# Interface changes in a minibinder against a PrcB C-terminal domain-containing protein

The target is a PrcB C-terminal domain-containing protein from Eubacteriales, or possibly one domain of it. The site consists mainly of β-strands and neighbouring glycine-rich loops.

Target sequence: MTAVLGALLLTGCGLLSKENVKLRDLDFTVLSEEKIPEELKTVIAEKGTEPFQLTYSDNQNLYISIGYGEQKTGGYSIAVDALYLTDNAIHVSTSLLGSDITGQKEGAGKPSTPYIVLKTELLDKTVLYD

Starting 76-residue binder: GKVHIVHPLDGYEDEGDKEVKVKVDIEGKRIKIIIYINGNPVEIEYYYDDDEDDEDKEVEVSVEVTKKQIFILINV

Binder strand 1 pairs with the backbone of target I78 and V80, while strands 4 and 6 add side-chain contacts. All structures and binding outcomes here are computed predictions, not measurements. Each mutant is compared with the parent, the best design so far, and its changes are carried forward only where stated.

## V6T+H7L

In strand 1, V6 packs against target V30 and I116 and pairs with I78; H7 touches target G75 and hydrogen-bonds to S77. With V6T+H7L, the binder is predicted to bind far less avidly. No reliable pose emerges. Threonine may be too polar for this hydrophobic patch, and leucine cannot keep the S77 bond.

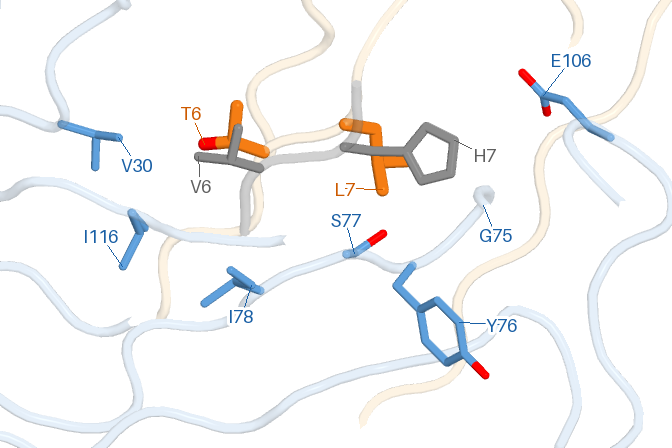
V6T+H7L overlaid on the parent's pose near target V30, S77 and I116, with old side chains gray, new ones orange and target residues blue. Each close-up shows one of several predicted models, with close polar atoms joined by dashes; only those that persist from model to model count as bonds in the text.

## D10H+E45N

Loop residue D10 grazes target E106, and E45 in strand 4 grazes target L97. For this mutant, modelled binding is about steady. H10 gains a backbone hydrogen bond to target E106, while N45 brushes target L97 and D100, suggesting that both side chains are peripheral in this pose.

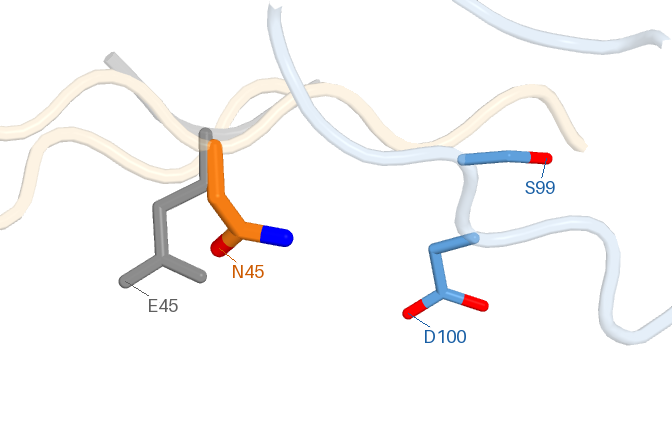
E45N beside target S99 and D100.

## H4I+I5E+E43A

In strand 1, H4 rests on target F28, V30 and V80, and I5 on target A79 and L97; E43 in strand 4 has no stable contact. The predicted effect on binding is strongly negative. The binder cannot be placed confidently, perhaps partly because E5 brings charge to a nonpolar surface.

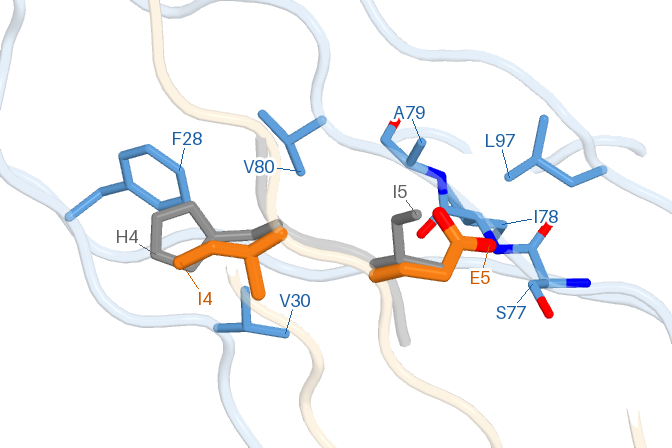
H4I+I5E overlaid on the parent's pose near target F28, V30, A79 and L97.

## I5Y+H7M

I5 covers target A79 and L97, while H7 bonds to target S77. In a word, the prediction is worse. The pose is uncertain, but tyrosine may be too bulky, and methionine lacks histidine's hydrogen-bonding nitrogens.

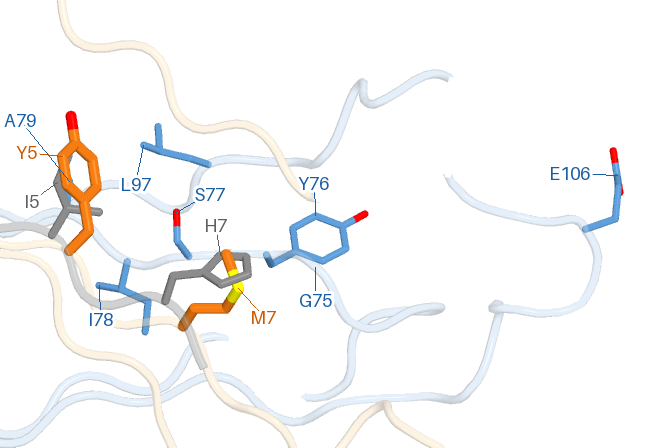
I5Y+H7M near target S77, A79 and L97.

## I5Q+V42A+E43L

I5 lies against target A79 and L97; in strand 4, V42 skims target Q104 and E43 has no steady partner. This mutant looks like a far worse binder than the parent in the prediction. No dependable pose results, and polar glutamine plausibly suits the nonpolar patch poorly.

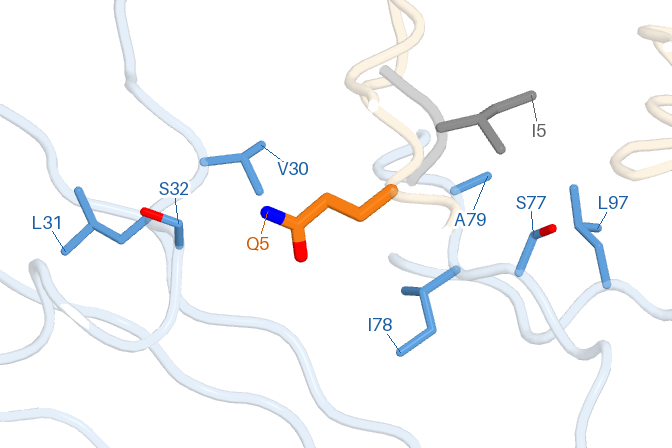
I5Q overlaid on the parent's pose near target A79 and L97.

## V3Y+P8L

In strand 1, V3 lightly touches target A79 and V80, and P8 target Y76 and E106. With both changes, the binder is expected to bind much less avidly. Its placement is unresolved; added bulk or the loss of proline's rigidity may disturb the pairing strand.

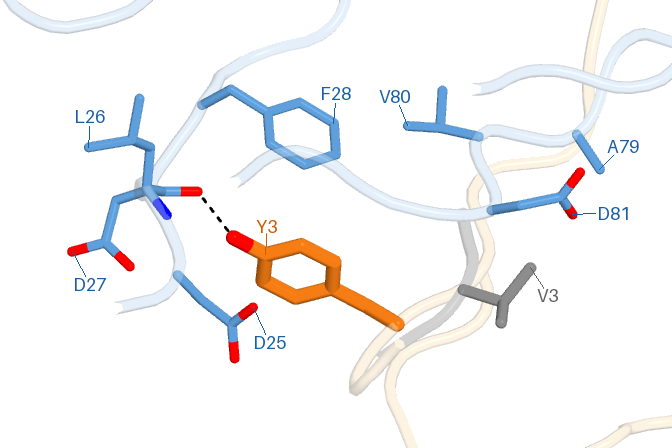
V3Y near target F28, A79, V80 and D81.

## V3K+H4Y+I44T

V3 grazes target A79 and V80, H4 sits on target F28, V30 and V80, and I44 in strand 4 brushes target S77 and L97. Predicted binding is far higher, and this mutant becomes the parent.

Y4 keeps histidine's contacts, K3 has no stable partner, and T44 skims target L97 and G98. The pose shifts: binder H7 bonds to the target Y76 backbone, P8 meets target P114 and D10 meets target S112, while I5 leaves target L97. This reseating may explain the gain, though no single change can be credited.

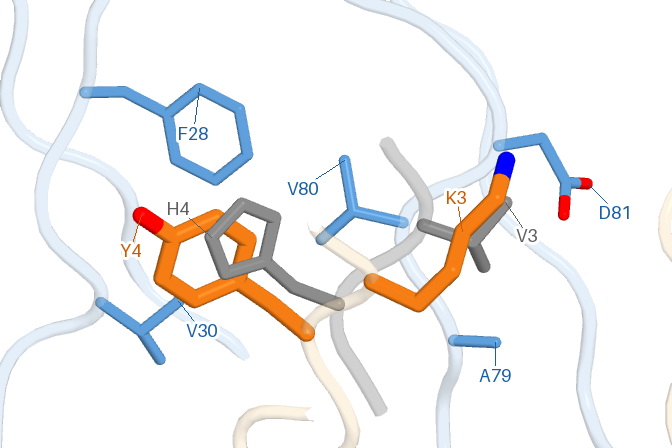
V3K+H4Y near target F28, V30, V80 and D81.

## G11I+Y46F+F71N

Loop residue G11 makes backbone bonds with target G109 and K110. Y46 in strand 4 contacts target A79 and L97 and bonds to D81; F71 in strand 6 covers target V30, L31 and S32. The computed effect on binding is sharply negative. No pose is trustworthy. Losing glycine's flexibility, tyrosine's hydroxyl or the phenylalanine ring could each contribute.

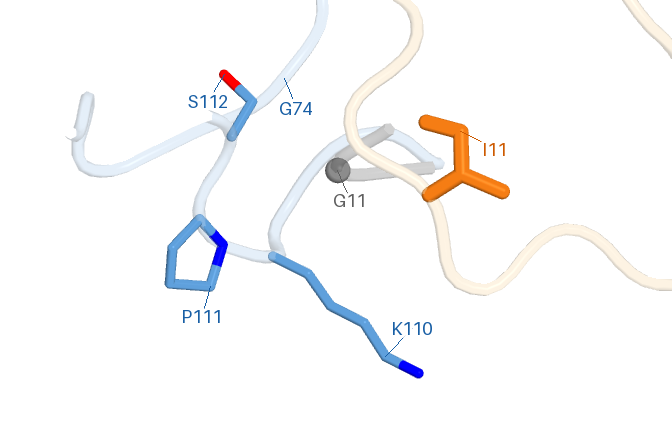
G11I overlaid on the parent's pose near target G74, K110 and S112.

## H7K+V42Q+F71Q

H7 bonds to target Y76 and S77, V42 touches target G75, and F71 spans target V30 to S32. In short, predicted binding is far worse. K7 bonds to target G75 and S77, Q42 disengages, and Q71 contacts and bonds to target V30. Binder I5, Y12 and E13 also lose contacts, suggesting a wider loosening.

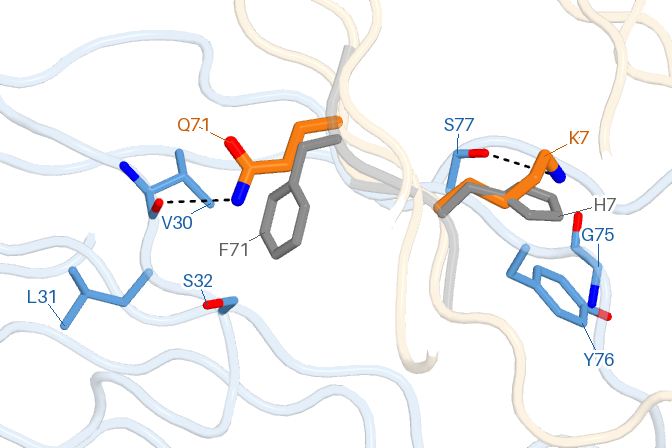
H7K+F71Q near target V30, G75, Y76 and S77.

## D10F+Y46T+Q69R

D10 touches target S112 and bonds to the T113 backbone, Y46 engages target A79, D81 and L97, and Q69 in strand 6 grazes target L31 to E33. As modelled, this mutant looks like a much poorer binder than the parent. R69 gains a salt bridge to target E33 and a hydrogen bond to Y115, but F10 keeps only target S112 and T46 only target L97. The lost bonds and packing probably outweigh the gains.

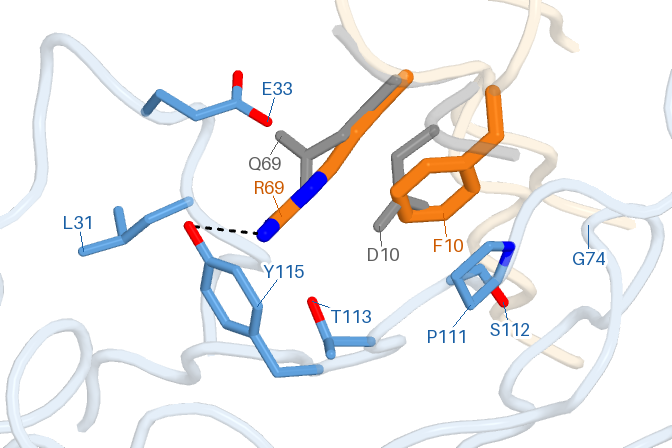
D10F+Q69R near target E33, S112, T113 and Y115.

## Y12F+E13K

In the binder loop, Y12 lies on target G75 and A108, while E13 contacts target K110 and pairs with the G107 backbone. With Y12F+E13K, the binder is predicted to bind far less avidly. F12 moves to target G74, K13 merely brushes target G109, and Y46 loses its bond to target D81. Repulsion between K13 and target K110 may displace the loop.

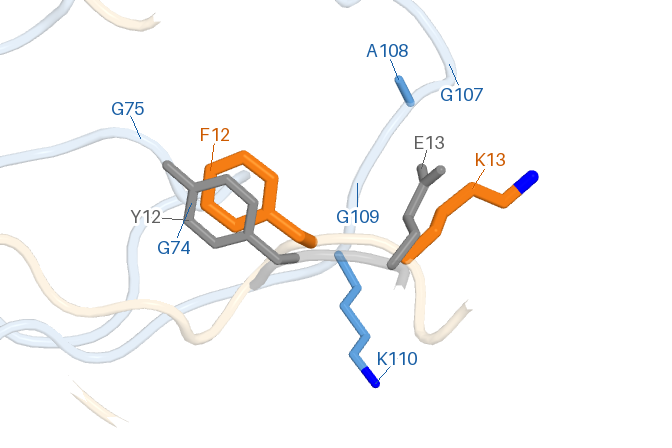
Y12F+E13K near target G74, G107, A108 and K110.

## V6Y+E15Y

V6 contacts target I116 and pairs with I78, while loop residue E15 grazes target K110. Computed binding is lower. Y6 keeps valine's contacts and adds target V30, Y15 has no steady partner, and binder K68 leaves target E33. The larger ring at position 6 may nudge the binder out of its seat.

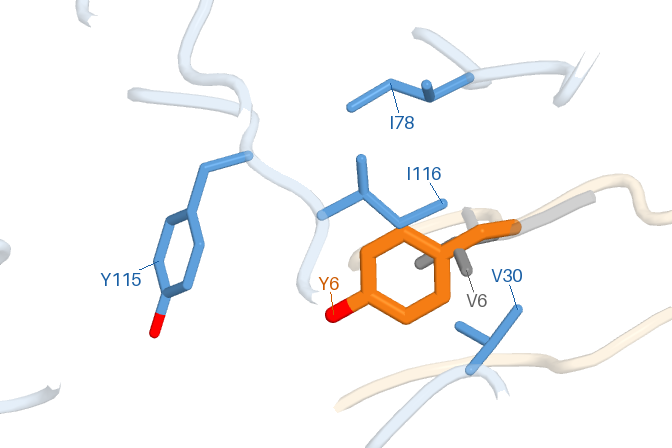
V6Y among target V30, I78, Y115 and I116.

## Y4L+Y12T

Y4 covers target F28, V30 and V80, and Y12 covers target G75 and A108. The expected effect on binding is strongly negative. No convincing pose is found, possibly because branched side chains cannot replace flat rings on these surfaces.

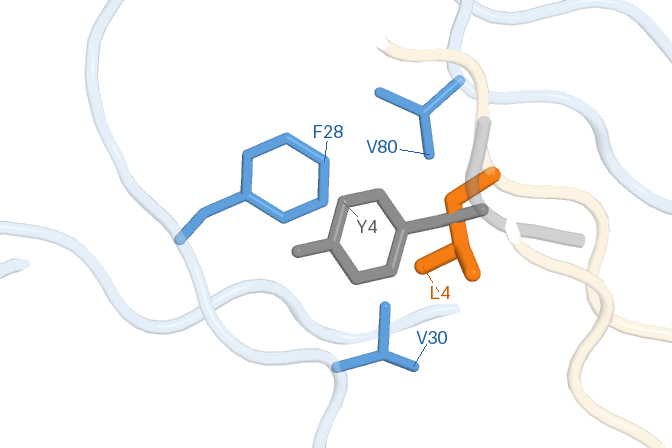
Y4L near target F28, V30 and V80.

## H7A+E13S+T44N

H7 bonds to target Y76 and S77, E13 lies against target G107 and K110, and T44 skims target L97 and G98. Put briefly, the prediction is far worse. A7 loses both bonds, S13 keeps only the backbone bond to target G107, and N44 makes glancing contacts. The lost anchoring, including the Y46 bond to target D81, is a likely cause.

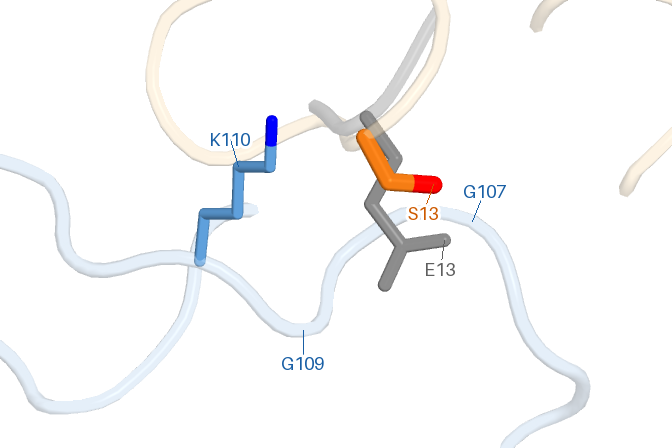
E13S near target G107, G109 and K110.

## Y4M+I35G+N40R

Y4 rests on target F28, V30 and V80, I35 in strand 3 grazes target S77, and N40 in strand 4 touches target E106. The mutant looks like a far weaker binder than the parent in the model. M4 preserves the contacts and R40 forms a salt bridge with target E106, but Y46 loses its bond to target D81. Glycine may destabilize the binder's sheet.

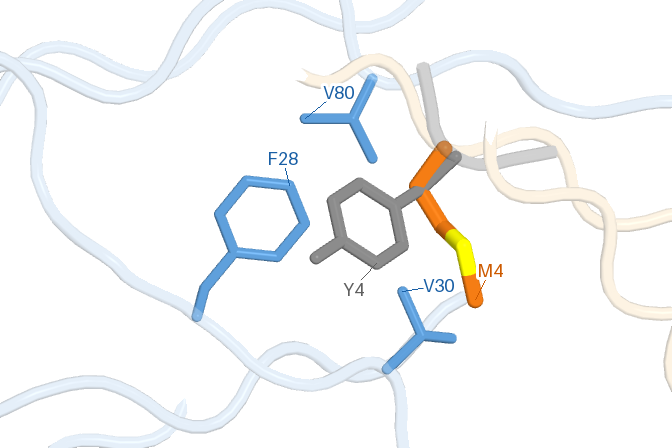
Y4M near target F28, V30 and V80.

## K18D+K23N

Neither K18, in a loop, nor K23, in strand 2, steadily contacts the target. With these changes, the binder is expected to bind much less avidly. The new residues also stay clear, yet binder Y12 and E13 lose interactions with target G75, G107 and A108. Direct contacts do not explain this distant effect.

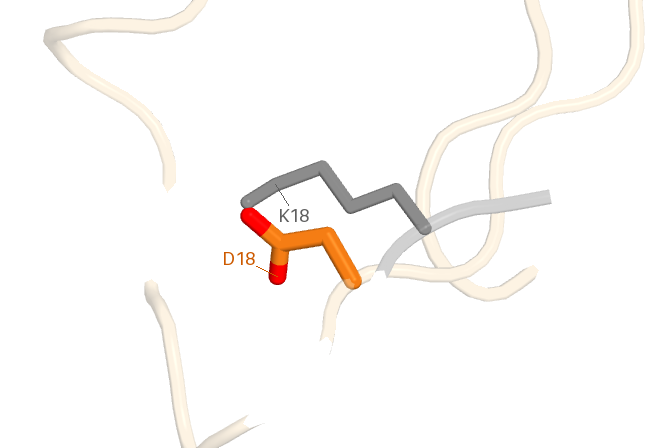
K18D, with no target residue close enough to draw.

## Y4H+F71V

Y4 sits on target F28, V30 and V80, and F71 on target V30, L31 and S32. Predicted binding is higher, and this mutant becomes the parent. H4 retains the contacts, V71 keeps only target V30, and binder Q69 gains a bond to the target L31 backbone. Valine may let strand 6 settle closer, although the two changes are not separated.

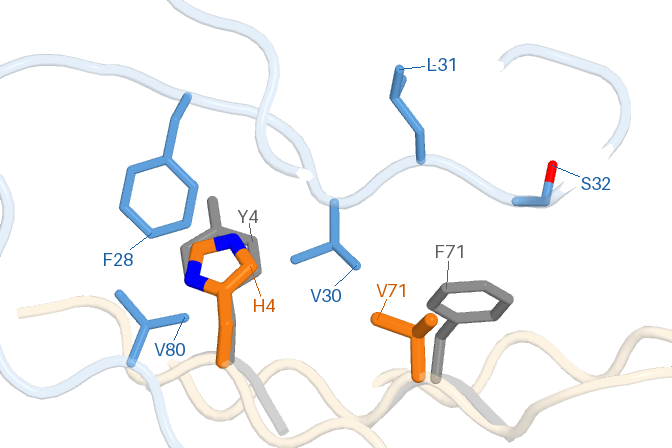
Y4H+F71V near target F28, V30, L31 and V80.

## P8F+E45Y+V71F

P8 packs against target P114, E45 brushes target L97, and V71 touches target V30. The predicted effect on binding is strongly negative. No pose is reliable. Earlier parents accommodate F71, so the lost proline or the combined bulk seems the likelier cause.

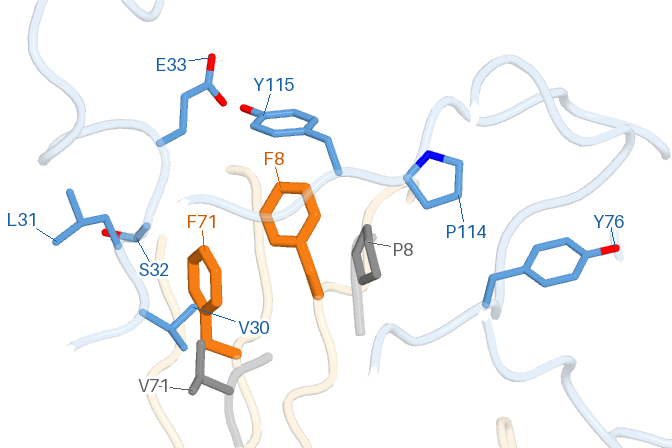
P8F+V71F near target V30, L31, Y76 and P114.

## The final design and what this target wants

The best design is the Y4H+F71V mutant, which differs from the start by V3K+I44T+F71V. It is predicted to bind far better than the start, with a confidently modelled interface.

Final sequence: GKKHIVHPLDGYEDEGDKEVKVKVDIEGKRIKIIIYINGNPVETEYYYDDDEDDEDKEVEVSVEVTKKQIVILINV

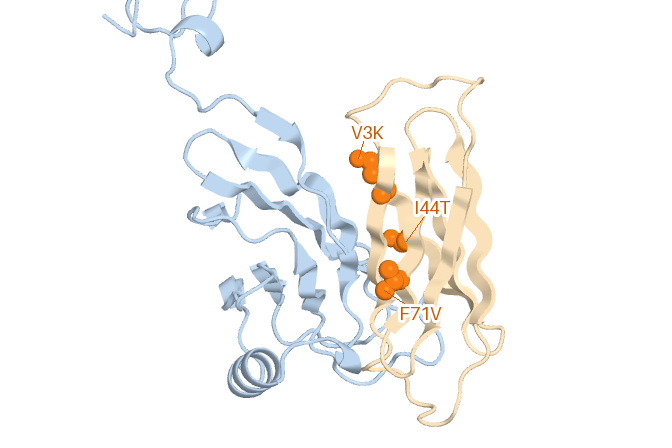
The final complex, with the target pale blue, the binder pale orange and side chains that differ from the start as orange spheres.

Because every mutant combines changes, preferences at single positions are inferences. The predictions favor a binder strand paired with target I78 and V80. It carries histidine or tyrosine at position 4, compact hydrophobic residues at 5 and 6, histidine at 7 for target Y76 and S77, and proline at 8 against target P114.

They also favor a binder loop of D10, G11, Y12 and E13 along target G107 to T113, tyrosine at 46 to combine packing with a bond to target D81, and a hydrophobic residue such as valine at 71 against target V30. Salt bridges from binder E15 to target K110 and from binder K68 to target E33 complete the modelled interface.

The predictions disfavor polar or bulky residues at binder positions 5 and 6, loss of the hydrogen-bonding groups at 7 and 46, and positive charge at 13. New salt bridges need not offset such losses, and positions away from the interface cannot be assumed safe to change.